Minibinder variants against archaeal 30S ribosomal protein S8

The target is 30S ribosomal protein S8 from Archaea: MSQDIVADALNQMMNIIRARKKELVVKRYSKFLLSILALAKLHGYVESYTPNEEEKTLAIKLGKIHACGAIKPRFVVAKDEIEKYVHRFLPAKHIGMLVVSTSQGIMTHKTALEKGIGGCLVAYMY

The starting binder is: SDEAIMYFEGDEVIFGGEKVTALEVIYANDIVVFVLEDKNGNEFVFIFDGDEMSEEYKQSLLNFLELNKEKFPEALEKFKKYLASQ

Predicted starting complex, target first:
């Protein structure tokens, strides 16, 4: 809620997107946020993220991204339920990604489906 | 160790008993982030917390980073600083 580092960071990113800006600094980060940003960078939604270890802040440069947000509540879904949440949170079947926290790490919905596993829905980006 | 599902065999990463490729390794504030690719090309992220690593695991990670220093020189340097601060 108010202390959800991931939700706060994604909300700040969405504000930057709406303002047509590309850079922000968040005042705190967690390993969970870093994993989401690592995945986002791999898929081009984030260009870079740079921790400032002295100040415990994180500089983020956005890539090609139209929207992002945290999924609340974090739905626990089986592998055969993932597709309905793709339709719920993403603009089209082949556009964007759901971020899924699984027993085998943080991954996209496509990776989770390929591995045949479910997990906890955390975020969306497109 | 407490990280039984991911470990290192020299310059290789073993996850769930299988070899995976490390695409990126980021060390930040006692957090180690691995971006990994399995043999089918599926990407996923796995994270260690420095406070939760055994000394044996830390040594294994250091050896891995040394053997891959050309790929992850920043992570190696930061992890060395972390170890020196212990």
């Amino acid at each position: 809620m108010s202390q959800d580092i991931v939700a706060d960071a994604l909300n700040q990113m969405m504000n930057i997107i709406r303002a047509r800006k590309k850079e922000l600094v968040v005042k705190r980060y967690s390993k969970f946020l870093l994993s989401i940003l690592a995945l986002a960078k791999l898929h081009g939604y984030v260009e870079s993220y740079t921790p400032n270890e002295e100040e415990k802040t994180l500089a983020i440069k956005l890539g090609k991204i139209h929207a992002c947000g945290a999924i609340k509540p974090r739905f626990v879904v089986a592998k055969d339920e993932i597709e309905k949440y793709v339709h719920r949170f993403l603009p089209a079947k082949h556009i964007g990604m759901l971020v899924v926290s699984t027993s085998q790490g943080i991954m996209t919905h496509k990776t989770a489906l390929e591995k045949g596993i479910g997990g906890c829905l955390v975020a969306y980006m497109y | 160790s407490d990280e039984a599902i991911m470990y290192f065999e020299g310059d290789e990463v073993i996850f769930g008993g299988e070899k995976v490729t490390a695409l990126e390794v980021i060390y930040a504030n006692d957090i180690v982030v691995f971006v990994l690719e399995d043999k089918n090309g599926n990407e996923f992220v796995f994270i260690f917390d420095g406070d939760e690593m055994s000394e044996e695991y830390k040594q294994s990670l250091l050896n891995f980073l040394e053997l891959n220093k050309e790929k992850f020189p920043e992570a190696l340097e930061k992890f060395k600083k972390y170890l020196a601060s212990q």

All structures and binding effects described here are computed predictions, and none has been measured.

Glu43→Asp + Phe44→Gln in the binder gives a predicted loss against the starting sequence, which remains the working design. On the binder's fifth strand, Glu43 rests against target Leu42 and makes a backbone hydrogen bond to target Thr111, while Phe44 lies against target Met107 and Lys115. The variant cannot be placed reliably. Replacing a hydrophobic ring with an amide may be costly, but the mutations are not separated.

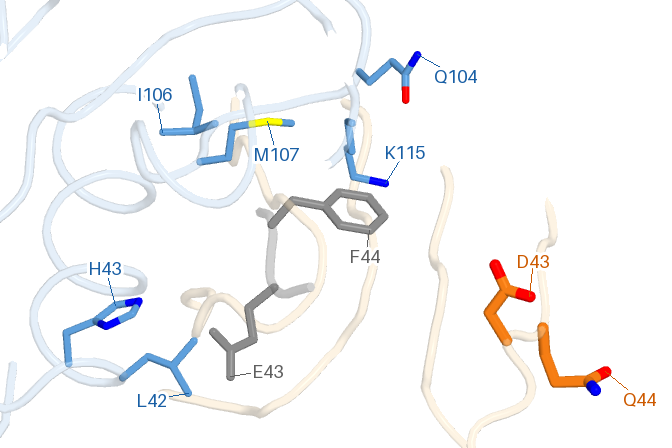
Glu43→Asp + Phe44→Gln overlaid on the earlier pose, with old side chains gray, new ones orange and target residues, including Leu42, Met107 and Lys115, blue. Each close-up shows one of several predicted models, with close polar atoms joined by dashes; only those that persist from model to model count as bonds in the text.

Ile31→Gln + Glu43→Leu + Phe46→Ser is predicted to weaken binding. In the working design, Ile31 meets target Lys31 and Leu34, Glu43 meets target Leu42, and Phe46 grazes target Gly105. No dependable arrangement emerges for the variant, possibly because two hydrophobic side chains become polar.

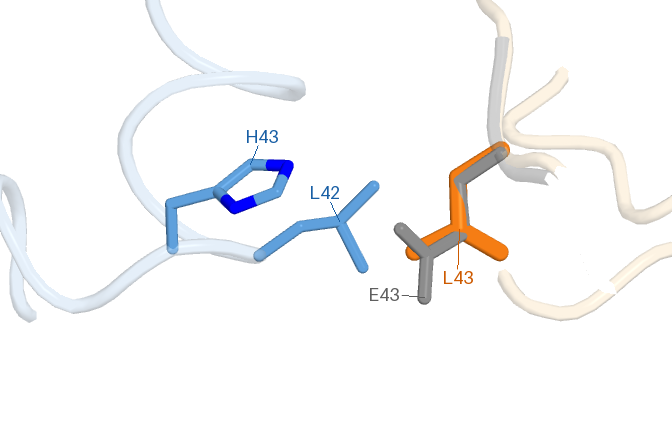
Glu43→Leu beside target Leu42 and His43.

Glu24→Tyr + Ala28→Leu is predicted to impair binding. Both sit on the binder's third strand, where Glu24 forms a salt bridge with target Lys41 and Ala28 touches target Pro51. The new contacts are uncertain. Tyrosine removes the charge and leucine adds bulk, and either could be responsible.

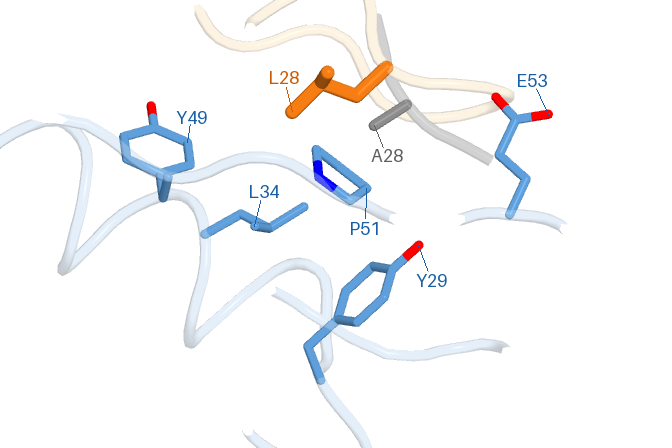
Ala28→Leu among target Tyr29, Leu34, Tyr49 and Pro51.

Phe15→Tyr brings a predicted loss. This ring on the binder's second strand lies against target Gln104, and adding just a hydroxyl leaves the complex without a trustworthy model. The site may lack the room or the hydrogen-bond partner that a hydroxyl needs.

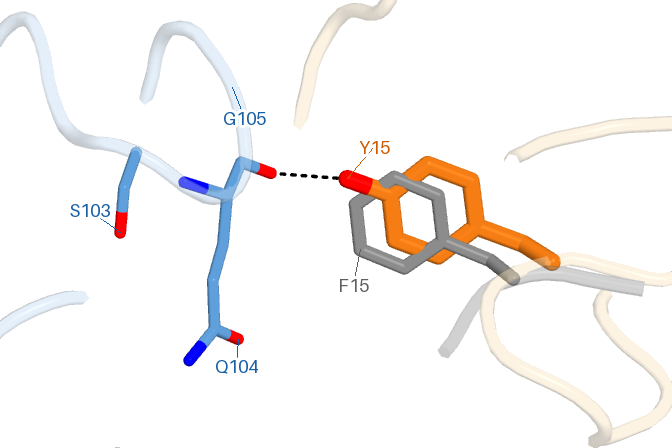
Phe15→Tyr near target Ser103, Gln104 and Gly105.

With Ile31→Gln + Phe44→Tyr + Lys78→Leu, binding is predicted to weaken. The design puts more polar groups where the binder meets target Leu34 and Met107, and removes the charge that pairs Lys78, on the binder's second helix, with target Glu53. Its placement is unresolved, and any of these changes could contribute.

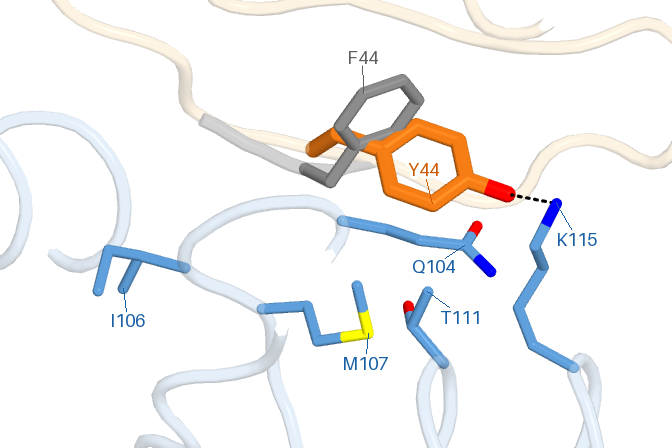
Phe44→Tyr with target Gln104, Met107 and Lys115.

Asn42→Leu gives a large predicted gain and is carried forward into the working design. On the binder's fifth strand, asparagine touches target Glu114, whereas leucine also reaches target Lys115. Both target residues carry their charges at the ends of nonpolar carbon chains, and leucine probably covers those chains better than a polar amide does.

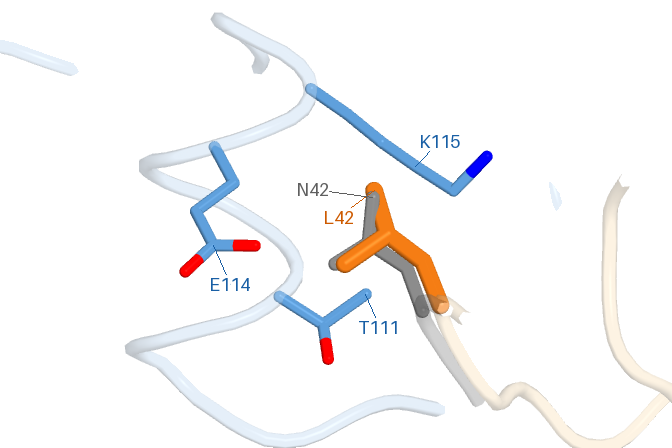
Asn42→Leu beside target Thr111, Glu114 and Lys115.

Phe44→Trp is predicted to impair binding. In the working design, Phe44 contacts target Met107. Tryptophan keeps that contact, reaches target Lys115 and donates a hydrogen bond to the backbone of target Gln104. These added contacts do not explain the loss, and phenylalanine stays.

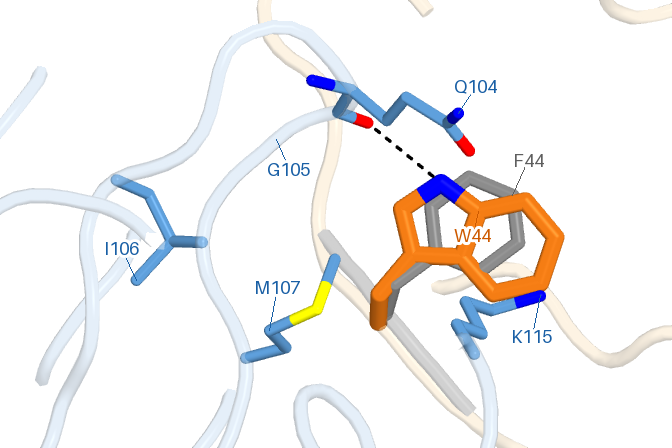
Phe44→Trp near target Gln104, Met107 and Lys115.

For Ile26→Trp + Ile31→Val + Asp38→Trp, the result is a large predicted loss. Beforehand, binder Ile26 lies against target Tyr49, binder Ile31 meets target Tyr29, Lys31 and Leu34, and binder Asp38 pairs with target Lys115. Afterwards there is no credible placement. The bulky rings, the shortened side chain and the missing salt bridge are all plausible causes.

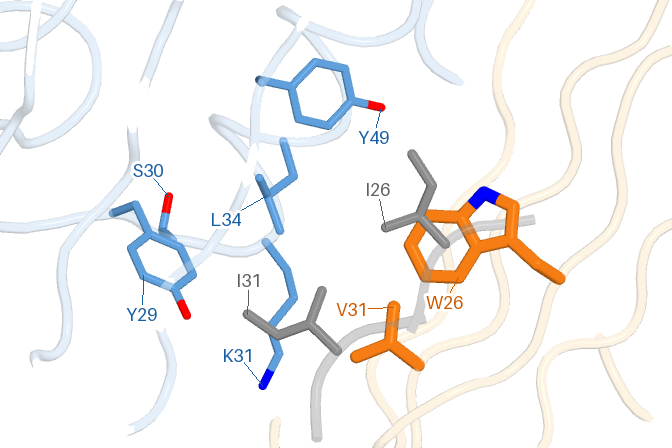
Ile26→Trp + Ile31→Val with target Tyr29, Lys31, Leu34 and Tyr49.

Asn29→Gly + Tyr57→Phe is predicted to improve binding, and both mutations enter the working design. In a binder loop, Gly29 keeps the backbone hydrogen bond to target Glu53 but gives up asparagine's packing there and its hydrogen bond to target Tyr29. Binder Ala28 now touches that tyrosine, so glycine may let the loop settle differently. Position 57, on the binder's first helix, has no persistent target contact before or after, though an indirect contribution remains possible.

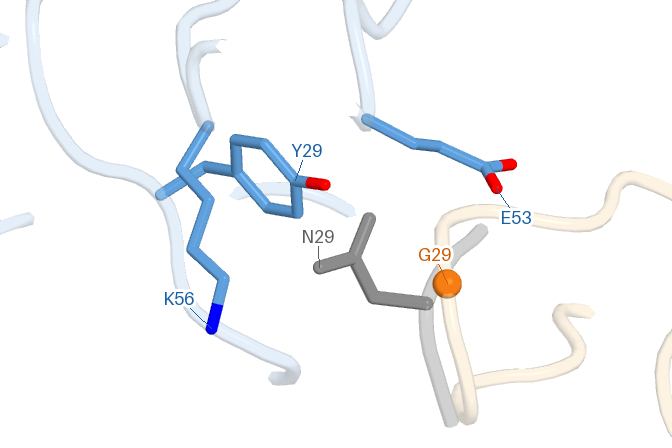
Asn29→Gly near target Tyr29, Glu53 and Lys56.

Ile5→Thr + Val45→Trp is predicted to weaken binding greatly. Binder Ile5 only brushes target Ser103 from a loop. Binder Val45, on the fifth strand, nestles against Ser35, Ala38 and Leu39 of a target helix and hydrogen-bonds, backbone to backbone, with target Ile106. The variant has no reliable fit. Tryptophan crowding this strand pairing is the likelier cause, although it is not tested alone.

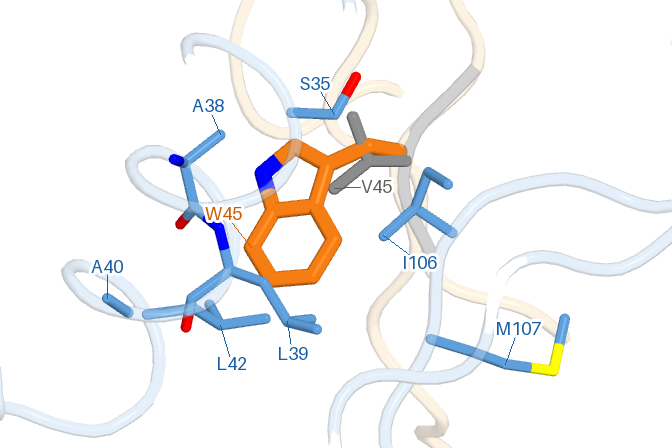
Val45→Trp overlaid on the earlier pose, among target Ser35, Ala38, Leu39 and Ile106.

Ile26→Lys + Ile47→Pro produces a large predicted gain and becomes the working design. Binder Lys26 still lies against target Tyr49 and adds a hydrogen bond to its backbone. On the binder's fifth strand, Pro47 keeps the contact with target Lys31 but lets go of target Ser35, while binder Ile31 picks up target Tyr29 and Ser30. The compact proline may allow closer seating, or the hydrogen bond may help; the gain belongs to the pair.

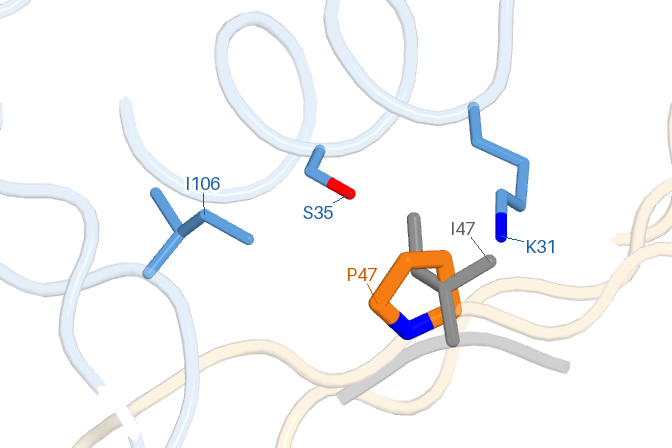
Ile47→Pro with target Lys31, Ser35 and Ile106.

Glu43→Gln leaves predicted binding essentially unchanged, and the working design keeps glutamate. Both side chains rest against target Leu42. They are nearly the same shape, which suggests that the charge matters little to this contact.

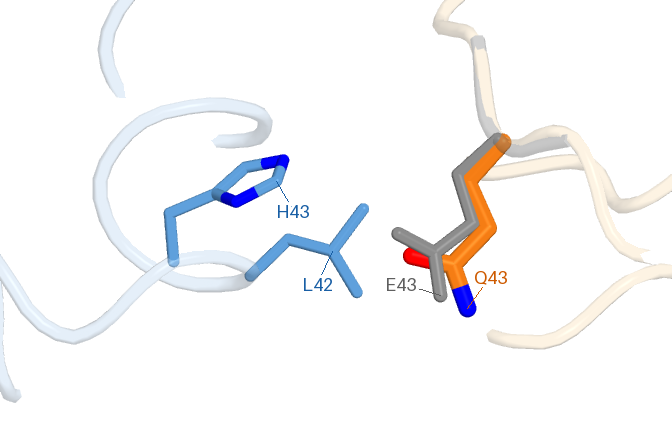
Glu43→Gln beside target Leu42 and His43.

Phe46→Tyr + Pro47→Tyr results in a predicted loss. Either ring at binder position 46 covers target Gln104 and Gly105, and binder Tyr47 reaches target Ser35 as well as Lys31. Binder Asp49 gains a salt bridge to that lysine, but binder Ile31 and Val33 lose touch with target Ser30 and Leu34, respectively. The added bulk may lift the binder's neighbouring fourth strand away.

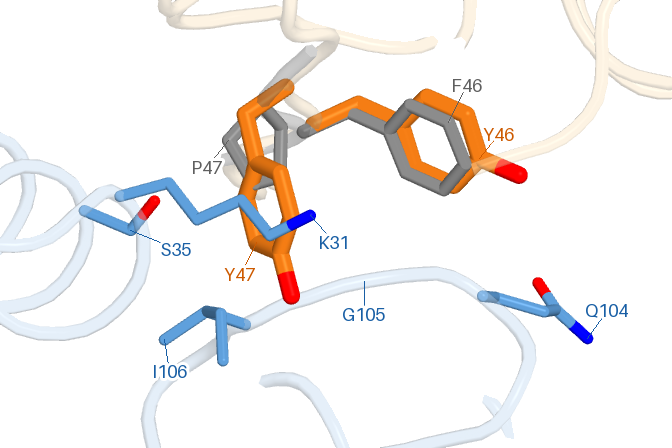
Phe46→Tyr + Pro47→Tyr near target Lys31, Ser35, Gln104 and Gly105.

Asp2→Lys + Lys26→Val + Tyr27→Val is predicted to strengthen binding, and all three join the working design. Binder Val26 stays against target Tyr49 without the hydrogen bond, and the glancing contact of binder position 27 shifts from target Pro51 to Glu53. Binder Pro47 gains target Ile106 and binder Asp49 pairs with target Lys31, while binder Ala28 and Val33 lose target Leu34. Binder Lys2 brings a like charge near target Lys31, where aspartate had no lasting contact. These mixed changes offer no clear explanation, though valine's preference for strands may help.

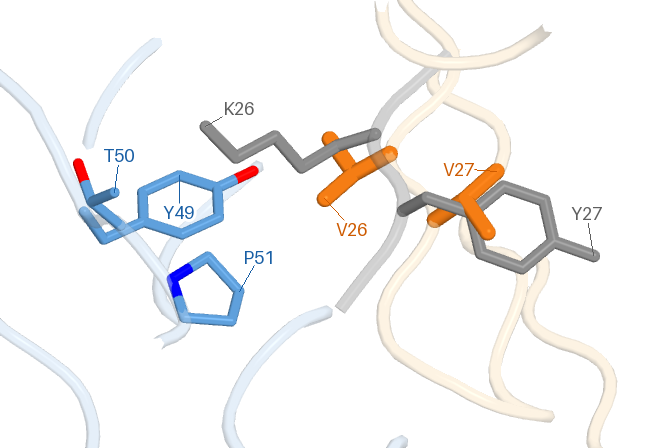
Lys26→Val + Tyr27→Val alongside target Tyr49, Thr50 and Pro51.

Asp49→Ser makes no appreciable difference to predicted binding and is not kept. In this binder loop, aspartate lies against target Lys31 and forms a salt bridge with it, whereas serine hardly reaches it. The bridge seems dispensable, perhaps because binder Glu52 pairs with the same lysine.

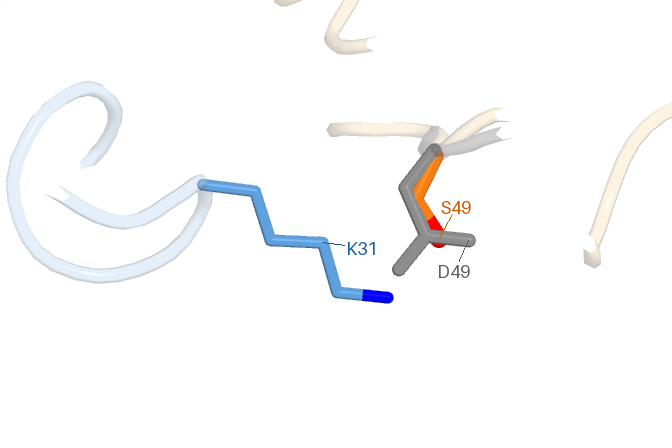
Asp49→Ser beside target Lys31.

Ile31→Asp + Val45→Leu is predicted to impair binding severely. Binder Ile31 spans target Tyr29, Ser30, Lys31 and Leu34, and aspartate retains only the lysine. Binder Leu45 preserves the backbone hydrogen bond to target Ile106 and now leans on that residue, but loses target Ala38; binder Val33 gains target Ser35. Putting a charge in place of a well-surrounded hydrophobic group probably hurts, although the larger leucine may share the blame.

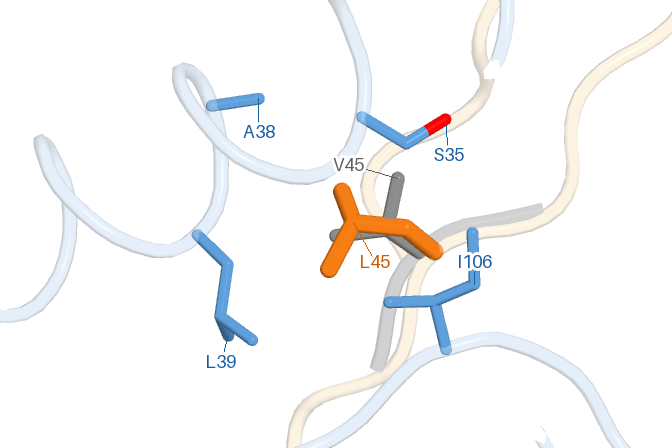
Val45→Leu among target Ser35, Ala38, Leu39 and Ile106.

Glu24→Tyr + Glu52→His + Lys78→Gln gives a predicted loss. Binder Tyr24 touches target Ala38 and Lys41 and hydrogen-bonds to the alanine's backbone, but the salt bridge to the lysine is gone. Binder His52 only skims target Lys31, ending another salt bridge, and binder position 78 loses its faint contact with target Pro51 and Glu53. The new packing may not make up for the lost charge pairs.

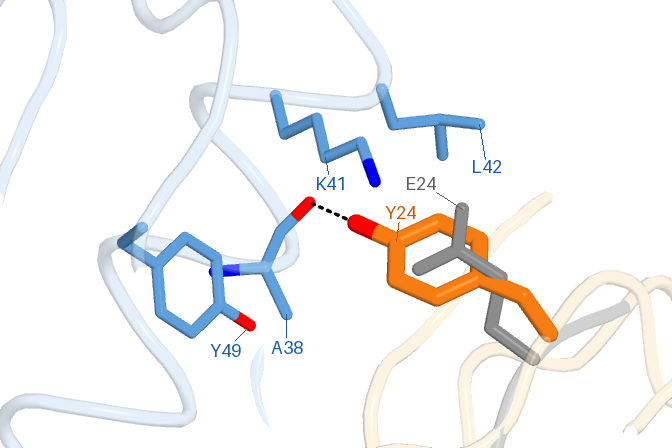
Glu24→Tyr with target Ala38, Lys41, Leu42 and Tyr49.

The best design overall carries Asp2→Lys + Ile26→Val + Tyr27→Val + Asn29→Gly + Asn42→Leu + Ile47→Pro + Tyr57→Phe, for a large predicted gain over the start: SKEAIMYFEGDEVIFGGEKVTALEVVVAGDIVVFVLEDKNGLEFVFPFDGDEMSEEFKQSLLNFLELNKEKFPEALEKFKKYLASQ

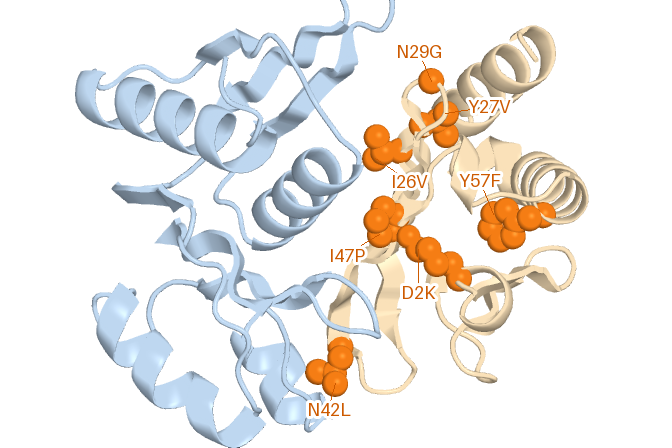
The final complex, with the target pale blue, the binder pale orange and side chains that differ from the start as orange spheres.

The predictions favor a binder whose fifth strand pairs with the backbone of target Ile106 and presents hydrophobic side chains of fitting size. On the binder, that means Leu42 against target Glu114 and Lys115, Phe44 against target Met107, and a small Val45 against target Ser35, Ala38 and Leu39. Binder Ile31 covers the target patch from Tyr29 to Leu34, and binder Phe15 and Phe46 meet target Gln104. Leucine at binder position 42 is the only predicted gain isolated by a single mutation. Valines at 26 and 27, glycine at 29 and proline at 47 are favored as parts of combinations.

Around this core, the favored design keeps acidic groups facing target Lys31, Lys41 and Lys115, although the charge on binder Glu43 or Asp49 appears optional. The predictions argue against tyrosine at binder position 15 and tryptophan at 44, even though the latter adds contacts. With less certainty, because the mutations come in groups, they also discourage polar or shorter residues at binder position 31, tyrosine at 24, and bulky replacements at 26, 28, 38, 45 and 47.